# Side-chain substitutions in a minibinder against a Paenibacillus DinB-like protein

The site on this DinB-like domain-containing protein from Paenibacillus mixes aromatic rings with histidines and charged groups. A binder has to cover the nonpolar surface while compensating any polar groups that it cuts off from water.

Target sequence: MNEKSQLLEEFKEWIRFVSEIREMDWQIKIAEDKWSVHDIVSHILLWDKYFFEAAIHPILNNTPVTLTHIDFNQFNQGAVEYGKTKTKEELIEMTIQYRNMILQSIESLEDDKFTKEYADGKFTVISYLRDFIWHDQHHIRQIDELKRRAM

Starting minibinder, 89 residues: GVDDAVDALQEALRNNNDEAIKRSYGDLKEAVEDEGVDDDLADELLAVMEKVVALIDAGDDGDDAKAALKRLRGLAFRLALRYQMARQN

Computed backbone of the complex, before any changes:
Amino acid sequence: MNEKSQLLEEFKEWIRFVSEIREMDWQIKIAEDKWSVHDIVSHILLWDKYFFEAAIHPILNNTPVTLTHIDFNQFNQGAVEYGKTKTKEELIEMTIQYRNMILQSIESLEDDKFTKEYADGKFTVISYLRDFIWHDQHHIRQIDELKRRAM
Amino acid sequence: GVDDAVDALQEALRNNNDEAIKRSYGDLKEAVEDEGVDDDLADELLAVMEKVVALIDAGDDGDDAKAALKRLRGLAFRLALRYQMARQN
């Protein structure tokens, strides 16, 4: 399996994980004064939406990619607040939808666009996939640890 | 920690502040060691920062220095993104 195919399979894992934890109580917090499972899923969803719109979609349409002005703290708080307006089932559905749009878009990219630098070296499709897979695994570990402690 | 050190590096880069960039290298290296971070991205960032610090100390602002600084900005953005996406404020 080539690097592109391997990264896409690893990126898809979040869809399976979110489905697997459906029966879990998503209001449980990973620790005192930290996010709930619900907050984490909404957080990842909004980052998926942001990078699809700000980078992946522009790359598909041969339009500029710029990542110059983002307040990460404000963005993360907004993502958590957004999730409070959504049910678990809505978040699962949206997660599947956005992840599949991203997967299909990247799968369709010519090899030169997969490795090309955008936004003054801040973004490549490879680095995006690696960084998001890292981030997915970070939260998967938190939720798995929560499952063990909630016994 | 690494989170705070990366934020300081981003500010130093935004301001084009050579002395703050050099200070950020020491702080980030210490934070990575203290937290026991085993991460290829952090290792690459520190390696590029070491090069940038040496170029700053040499007063070198040629093409190699510009390329190293561009690489540094890209890596700093990525590491900040990882920690900011993981941060729960």

All structures and binding effects here are model predictions, not experimental findings. Each trial alters the parent sequence, the best design up to that point. Target residues are labelled as such, and all others belong to the binder.

## Trial 1: Arg82 to Glu and Asn89 to Ser

This variant is predicted to be a far weaker binder than the parent sequence. In the parent, Arg82 in helix 4 forms a salt bridge with target Asp131 and lies against target Trp134, while terminal Asn89 hydrogen-bonds to target Asn73. The variant cannot be placed reliably, so repulsion between Glu82 and target Asp131 is only a plausible cause.

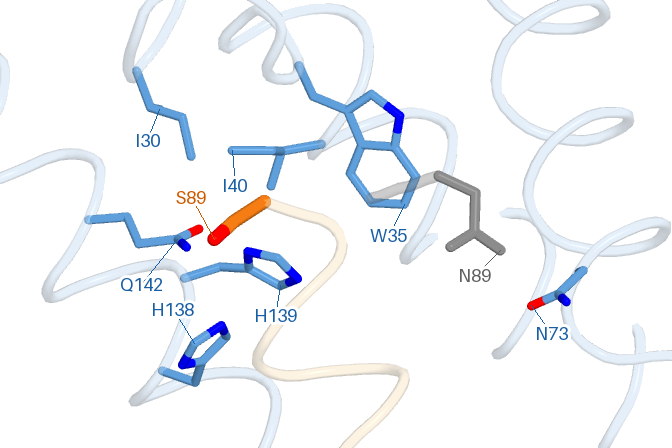
Asn89 to Ser overlaid on the parent's pose, with the old side chain gray, the new one orange, and target residues including Trp35, Asn73 and His138 blue. Throughout, dashed lines are the polar contacts of just the one model drawn; the description keeps to bonds found in a majority of the models.

## Trial 2: Asp7 to Glu and Gly74 to Gln

These substitutions reinforce the modelled interaction, and both are kept. Gly74 in helix 4 only grazes target Gly121 and Lys122, whereas Gln74 rests against target Gly121. The Met85 backbone exchanges a hydrogen bond to target His135 for one to target Asn76, and Lys70 and Leu81 lose some packing. Glutamine's reach may explain the gain, although Glu7 in helix 1 could contribute without a stable target contact.

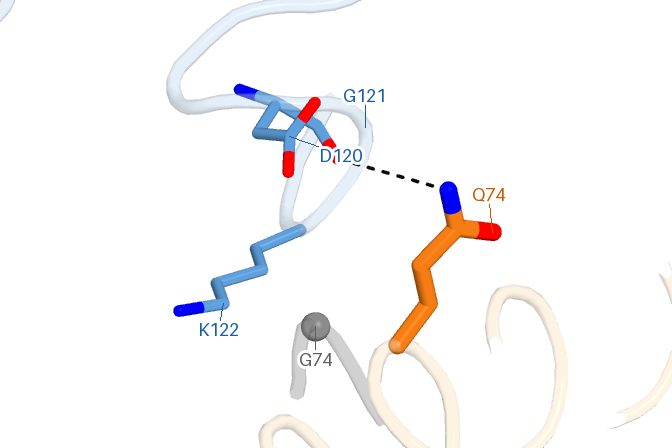
Gly74 to Gln beside target Asp120, Gly121 and Lys122.

## Trial 3: Ala47 to Glu

For Ala47 to Glu, predicted binding is flat, and the parent stands. Neither residue at this helix 3 position makes lasting contact with the target.

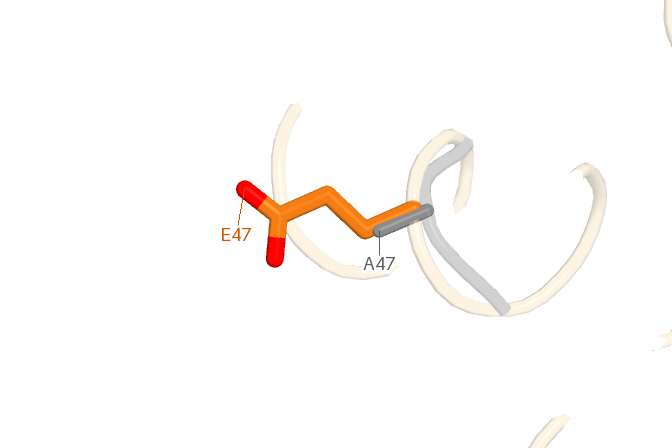
Ala47 to Glu, with no target residue near enough to draw.

## Trial 4: Ala5 to Val and Gln84 to Leu

The pair is a predicted gain for binding and is carried forward. Like glutamine, Leu84 in helix 4 contacts target Phe72 and hydrogen-bonds through its backbone to target Asn76. Ala80 and Met85 now also meet target Phe72, and Phe77 reaches target Ile70. A medium-sized aliphatic side chain probably suits this patch better than an amide. Position 5 in helix 1 stays out of the interface, but its effect is not isolated.

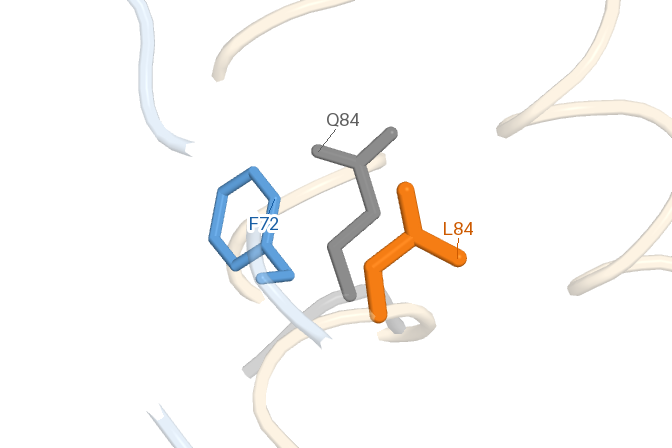
Gln84 to Leu beside target Phe72.

## Trial 5: Arg82 to Val

Taken alone, Arg82 to Val is expected to make binding far less tight. Valine still touches target Trp134 but loses both the packing and the salt bridge with target Asp131. Tyr83 also leaves target Trp134, and Leu84 loses its backbone bond to target Asn76. Together with trial 1, this suggests that the position needs a long, positively charged side chain.

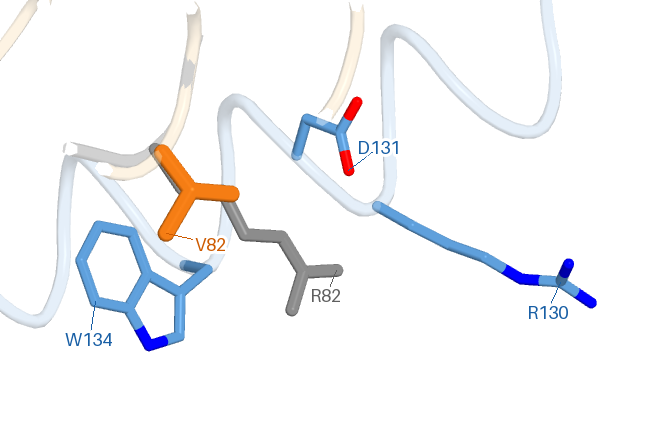
Arg82 to Val with target Arg130, Asp131 and Trp134.

## Trial 6: Leu84 to Tyr and Gln88 to Gly

With both in place, computed binding is much weaker than for the parent sequence. Tyr84 keeps leucine's contacts, but Ala80 loses target Phe72 and Phe77 loses target Ile70. In the C-terminal loop, Gln88 lies against target Lys34 and Trp35 and hydrogen-bonds to the latter's backbone, whereas glycine merely brushes that tryptophan. The lost anchor, the bulkier ring or both may be responsible.

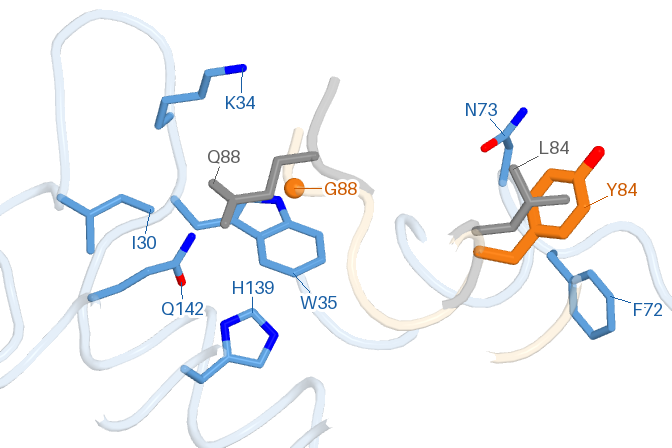
Leu84 to Tyr and Gln88 to Gly near target Lys34, Trp35 and Phe72.

## Trial 7: Arg78 to Tyr and Ala86 to Leu

The resulting variant is modelled as a much weaker binder. Tyr78 in helix 4 hydrogen-bonds to the backbones of target Lys122 and Thr124 but gives up arginine's salt bridge with target Asp131. In the loop, Leu86 presses against target Trp134, His135, His138 and His139, where alanine makes only light contact. The added contacts apparently fail to offset the lost charge, or themselves crowd the histidines.

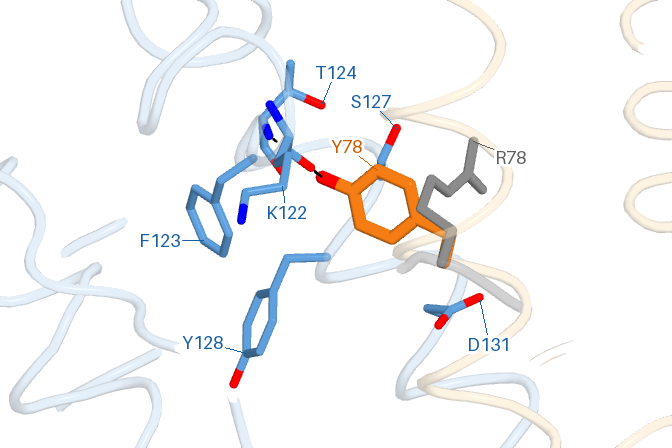
Arg78 to Tyr near target Lys122, Thr124, Ser127 and Asp131.

## Trial 8: Ala47 to Glu

Repeated on the current parent, this substitution leaves the predicted interaction essentially undisturbed and is not kept. Position 47 still has no steady partner on the target.

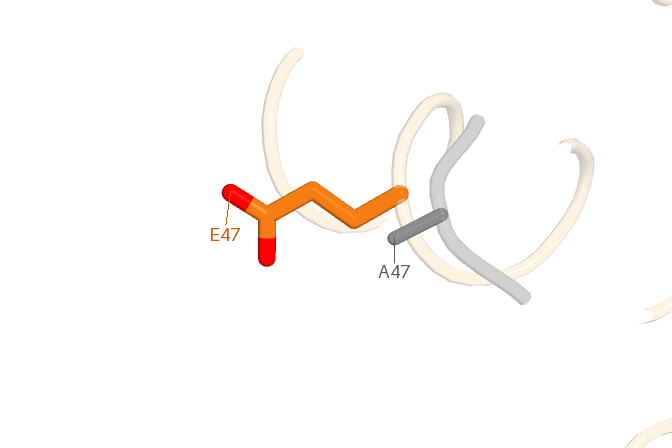
Ala47 to Glu, with no target residue within drawing range.

## Trial 9: Leu84 to Phe and Ala86 to Phe

For these substitutions, predicted binding is sharply down. Phe84 retains leucine's contacts, and Phe86 meets target Trp134, His135 and His138. However, Phe77, Tyr83 and Met85 lose target Ile70, Trp134 and Phe72, respectively. The added rings may prevent their neighbours from seating closely.

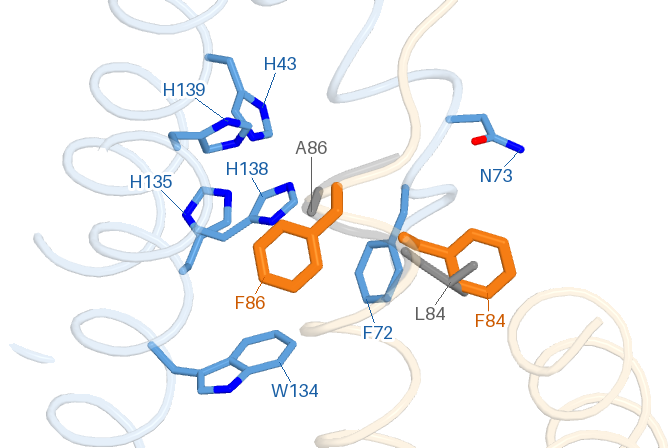
Leu84 to Phe and Ala86 to Phe near target Phe72, Trp134, His135 and His138.

## Trial 10: Ala80 to Gln

Ala80 to Gln is a loss for modelled binding. Alanine in helix 4 sits against target Phe72, while glutamine finds no stable contact. Phe77, Leu81 and Tyr83 also lose packing, although Ala86 gains target His138. A methyl group seems to fit beside the ring better than a long polar chain.

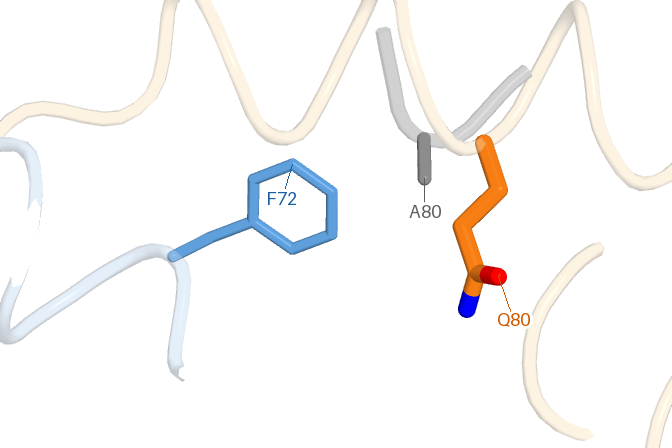
Ala80 to Gln beside target Phe72.

## Trial 11: Leu41 to Gln and Leu81 to Ile

This variant is expected to bind less tightly than the parent sequence. Gln41 in helix 3 hydrogen-bonds to target Asp131, which Leu41 scarcely reaches. Ile81 in helix 4 keeps target Phe51 and Phe72 and adds the same aspartate. These contacts do not explain the decline, though isoleucine's lower helix propensity might contribute.

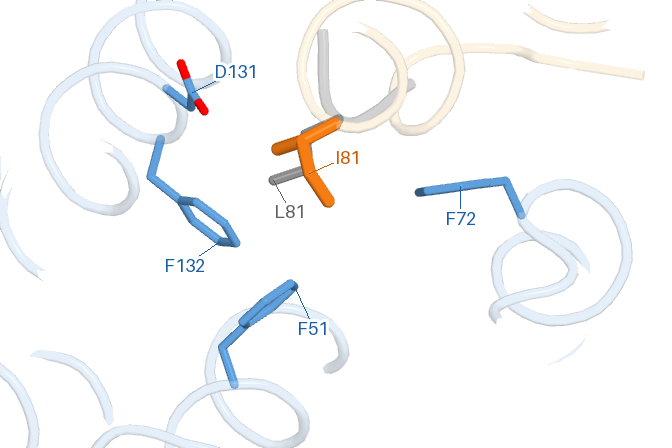
Leu81 to Ile with target Phe51, Phe72, Asp131 and Phe132.

## Trial 12: Leu45 to Ala

With Leu45 to Ala in place, predicted binding is stronger, and the variant becomes the parent sequence. Neither side chain at this helix 3 position steadily engages the target, and Leu84 loses its backbone bond to target Asn76. The contacts leave the gain unexplained; an adjustment within the binder is possible.

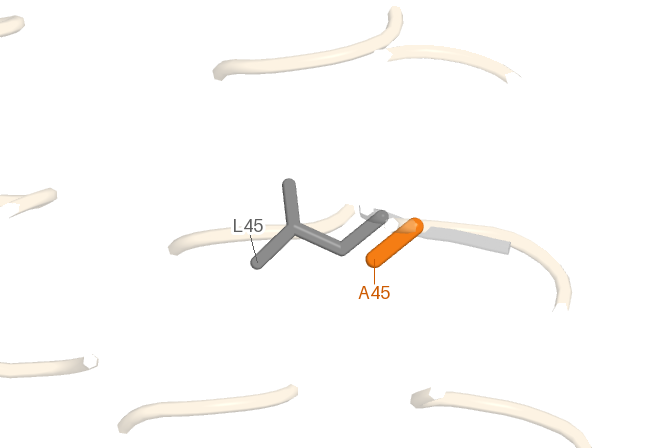
Leu45 to Ala, with no target residue close enough to show.

## Trial 13: Gln74 to Arg and Arg82 to Pro

Relative to its parent, this variant is a far weaker binder in the model. Arg74 touches target Asp120 but lacks glutamine's hydrogen bond to its backbone. Pro82 still contacts target Asp131 and Trp134, yet the salt bridges from both positions 78 and 82 disappear. Proline has neither a charge nor a backbone NH, so it may distort helix 4 as well as remove an ion pair.

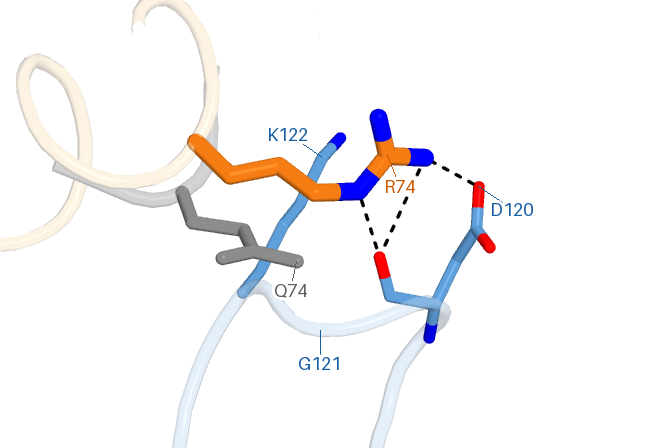
Gln74 to Arg beside target Asp120, Gly121 and Lys122.

## Trial 14: Leu41 to Ala and Lys70 to Glu

Together, these substitutions undermine the computed interaction. Ala41 loses leucine's marginal contact with target Asp131. Position 70 in helix 4 skims target Asp120 before and after, but now carries a like charge. Repulsion or the loss of leucine's bulk could matter, though such faint contacts settle little.

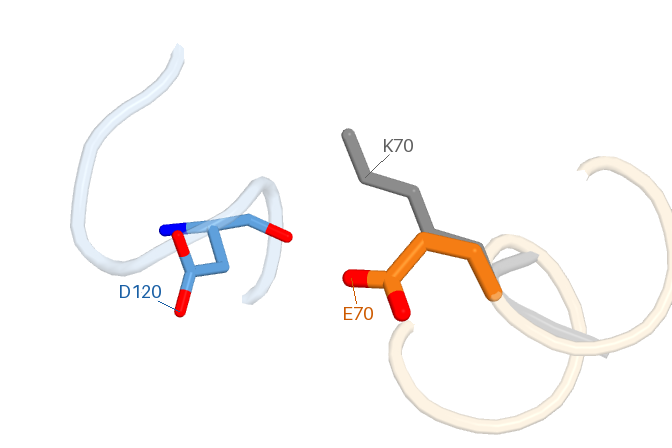
Lys70 to Glu near target Asp120.

## Trial 15: Leu41 to Glu and Asn89 to Ser

The prediction for this pair is that binding is down. Glu41 places a negative charge near target Asp131, and Arg78 trades its salt bridge there for a hydrogen bond to the backbone of target Gly121. This disruption plausibly outweighs a new salt bridge between Lys70 and target Asp120. Position 89 only shifts its glancing contact from target Asp33 and Lys34 to target Gln77.

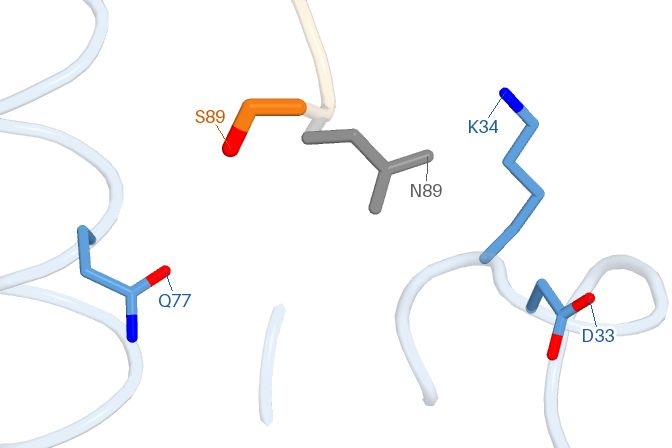
Asn89 to Ser with target Asp33, Lys34 and Gln77.

## Trial 16: Met85 to Tyr

Met85 to Tyr is a large predicted loss for binding. From the C-terminal loop, methionine lies among target Trp47, Phe72, Phe132 and His135. Tyrosine occupies the same pocket but loses target Phe72, and the backbone hydrogen bond to target His43 gives way to packing. A flexible thioether probably fits here better than a rigid ring bearing a hydroxyl.

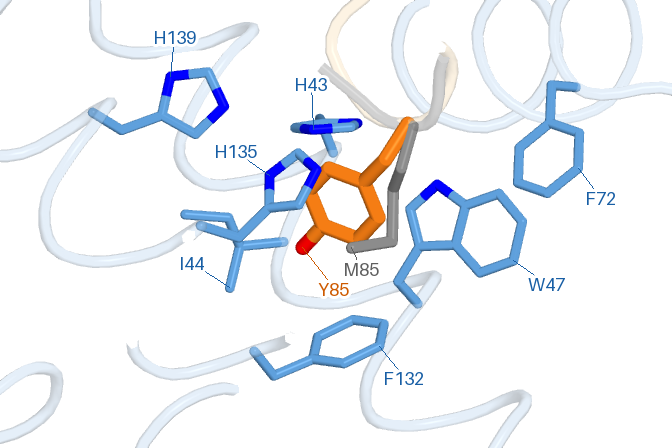
Met85 to Tyr among target His43, Trp47, Phe72, Phe132 and His135.

## Trial 17: Phe77 to Leu and Ala86 to Ser

Taken together, these substitutions are expected to loosen binding. Phe77 in helix 4 spans target Ile70 and Lys122, whereas leucine reaches only the lysine. Ser86 adds a hydrogen bond to target His135. That bond may not repay the cost of desolvating a hydroxyl and shrinking the nonpolar contact.

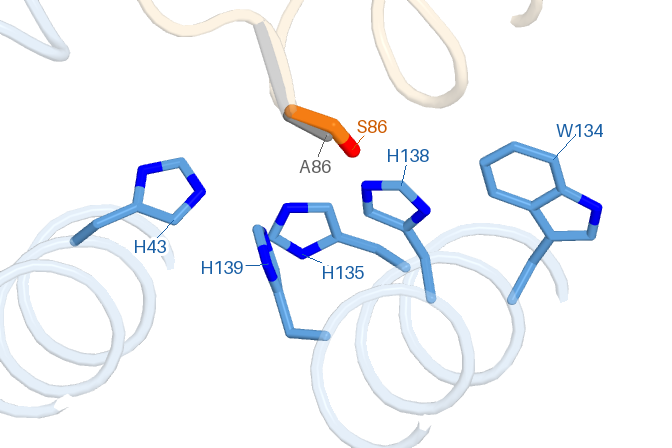
Ala86 to Ser near target His43, Trp134, His135, His138 and His139.

## Trial 18: Arg14 to Tyr and Arg87 to His

With these in place, modelled binding is weaker than for the parent sequence. Tyr14 in helix 1 settles against target His69, which arginine only grazes, and His87 in the loop keeps the backbone bond to target Asn76. Glu7, Asp39 and Asn89 gain contacts, while Tyr83 loses target Trp134. The contacts offer no clear explanation.

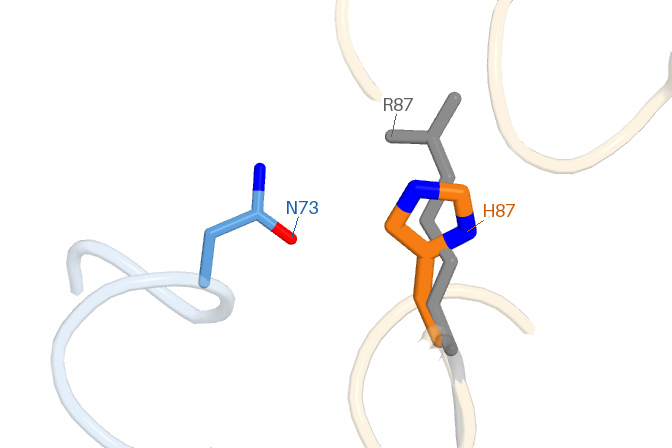
Arg87 to His near target Asn73.

## The final design

The best design comes from trial 12 and carries Ala5 to Val, Asp7 to Glu, Leu45 to Ala, Gly74 to Gln and Gln84 to Leu. It is predicted to bind far better than the starting design, with a confidently modelled interface.

Final sequence: GVDDVVEALQEALRNNNDEAIKRSYGDLKEAVEDEGVDDDLADEALAVMEKVVALIDAGDDGDDAKAALKRLRQLAFRLALRYLMARQN

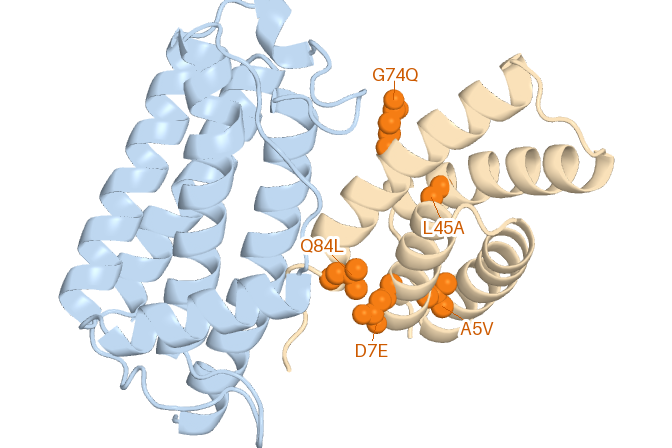
The final complex, with the target pale blue, the binder pale orange and the side chains that differ from the start as orange spheres.

## What this target wants from a binder

Helix 4 and the following loop carry the predicted interface. Single substitutions give the clearest preferences: arginine at 82 to pair with target Asp131, flexible methionine at 85 in the aromatic pocket, and small alanine at 80 against target Phe72. Alanine is also favored over leucine at 45, outside the interface.

With less certainty, because the substitutions come in pairs, the predictions favor arginine at 78, phenylalanine at 77, leucine at 81 and 84, and alanine at 86. They also favor glutamine at 74 and 88, where it can hydrogen-bond to the target backbone.

The predictions argue against removing positive charge near target Asp131, placing acids beside target Asp120 or Asp131, replacing Leu41, putting proline in helix 4, and introducing aromatic rings at positions 84 to 86. Added contacts are generally not favored when existing salt bridges or nonpolar packing are lost with them.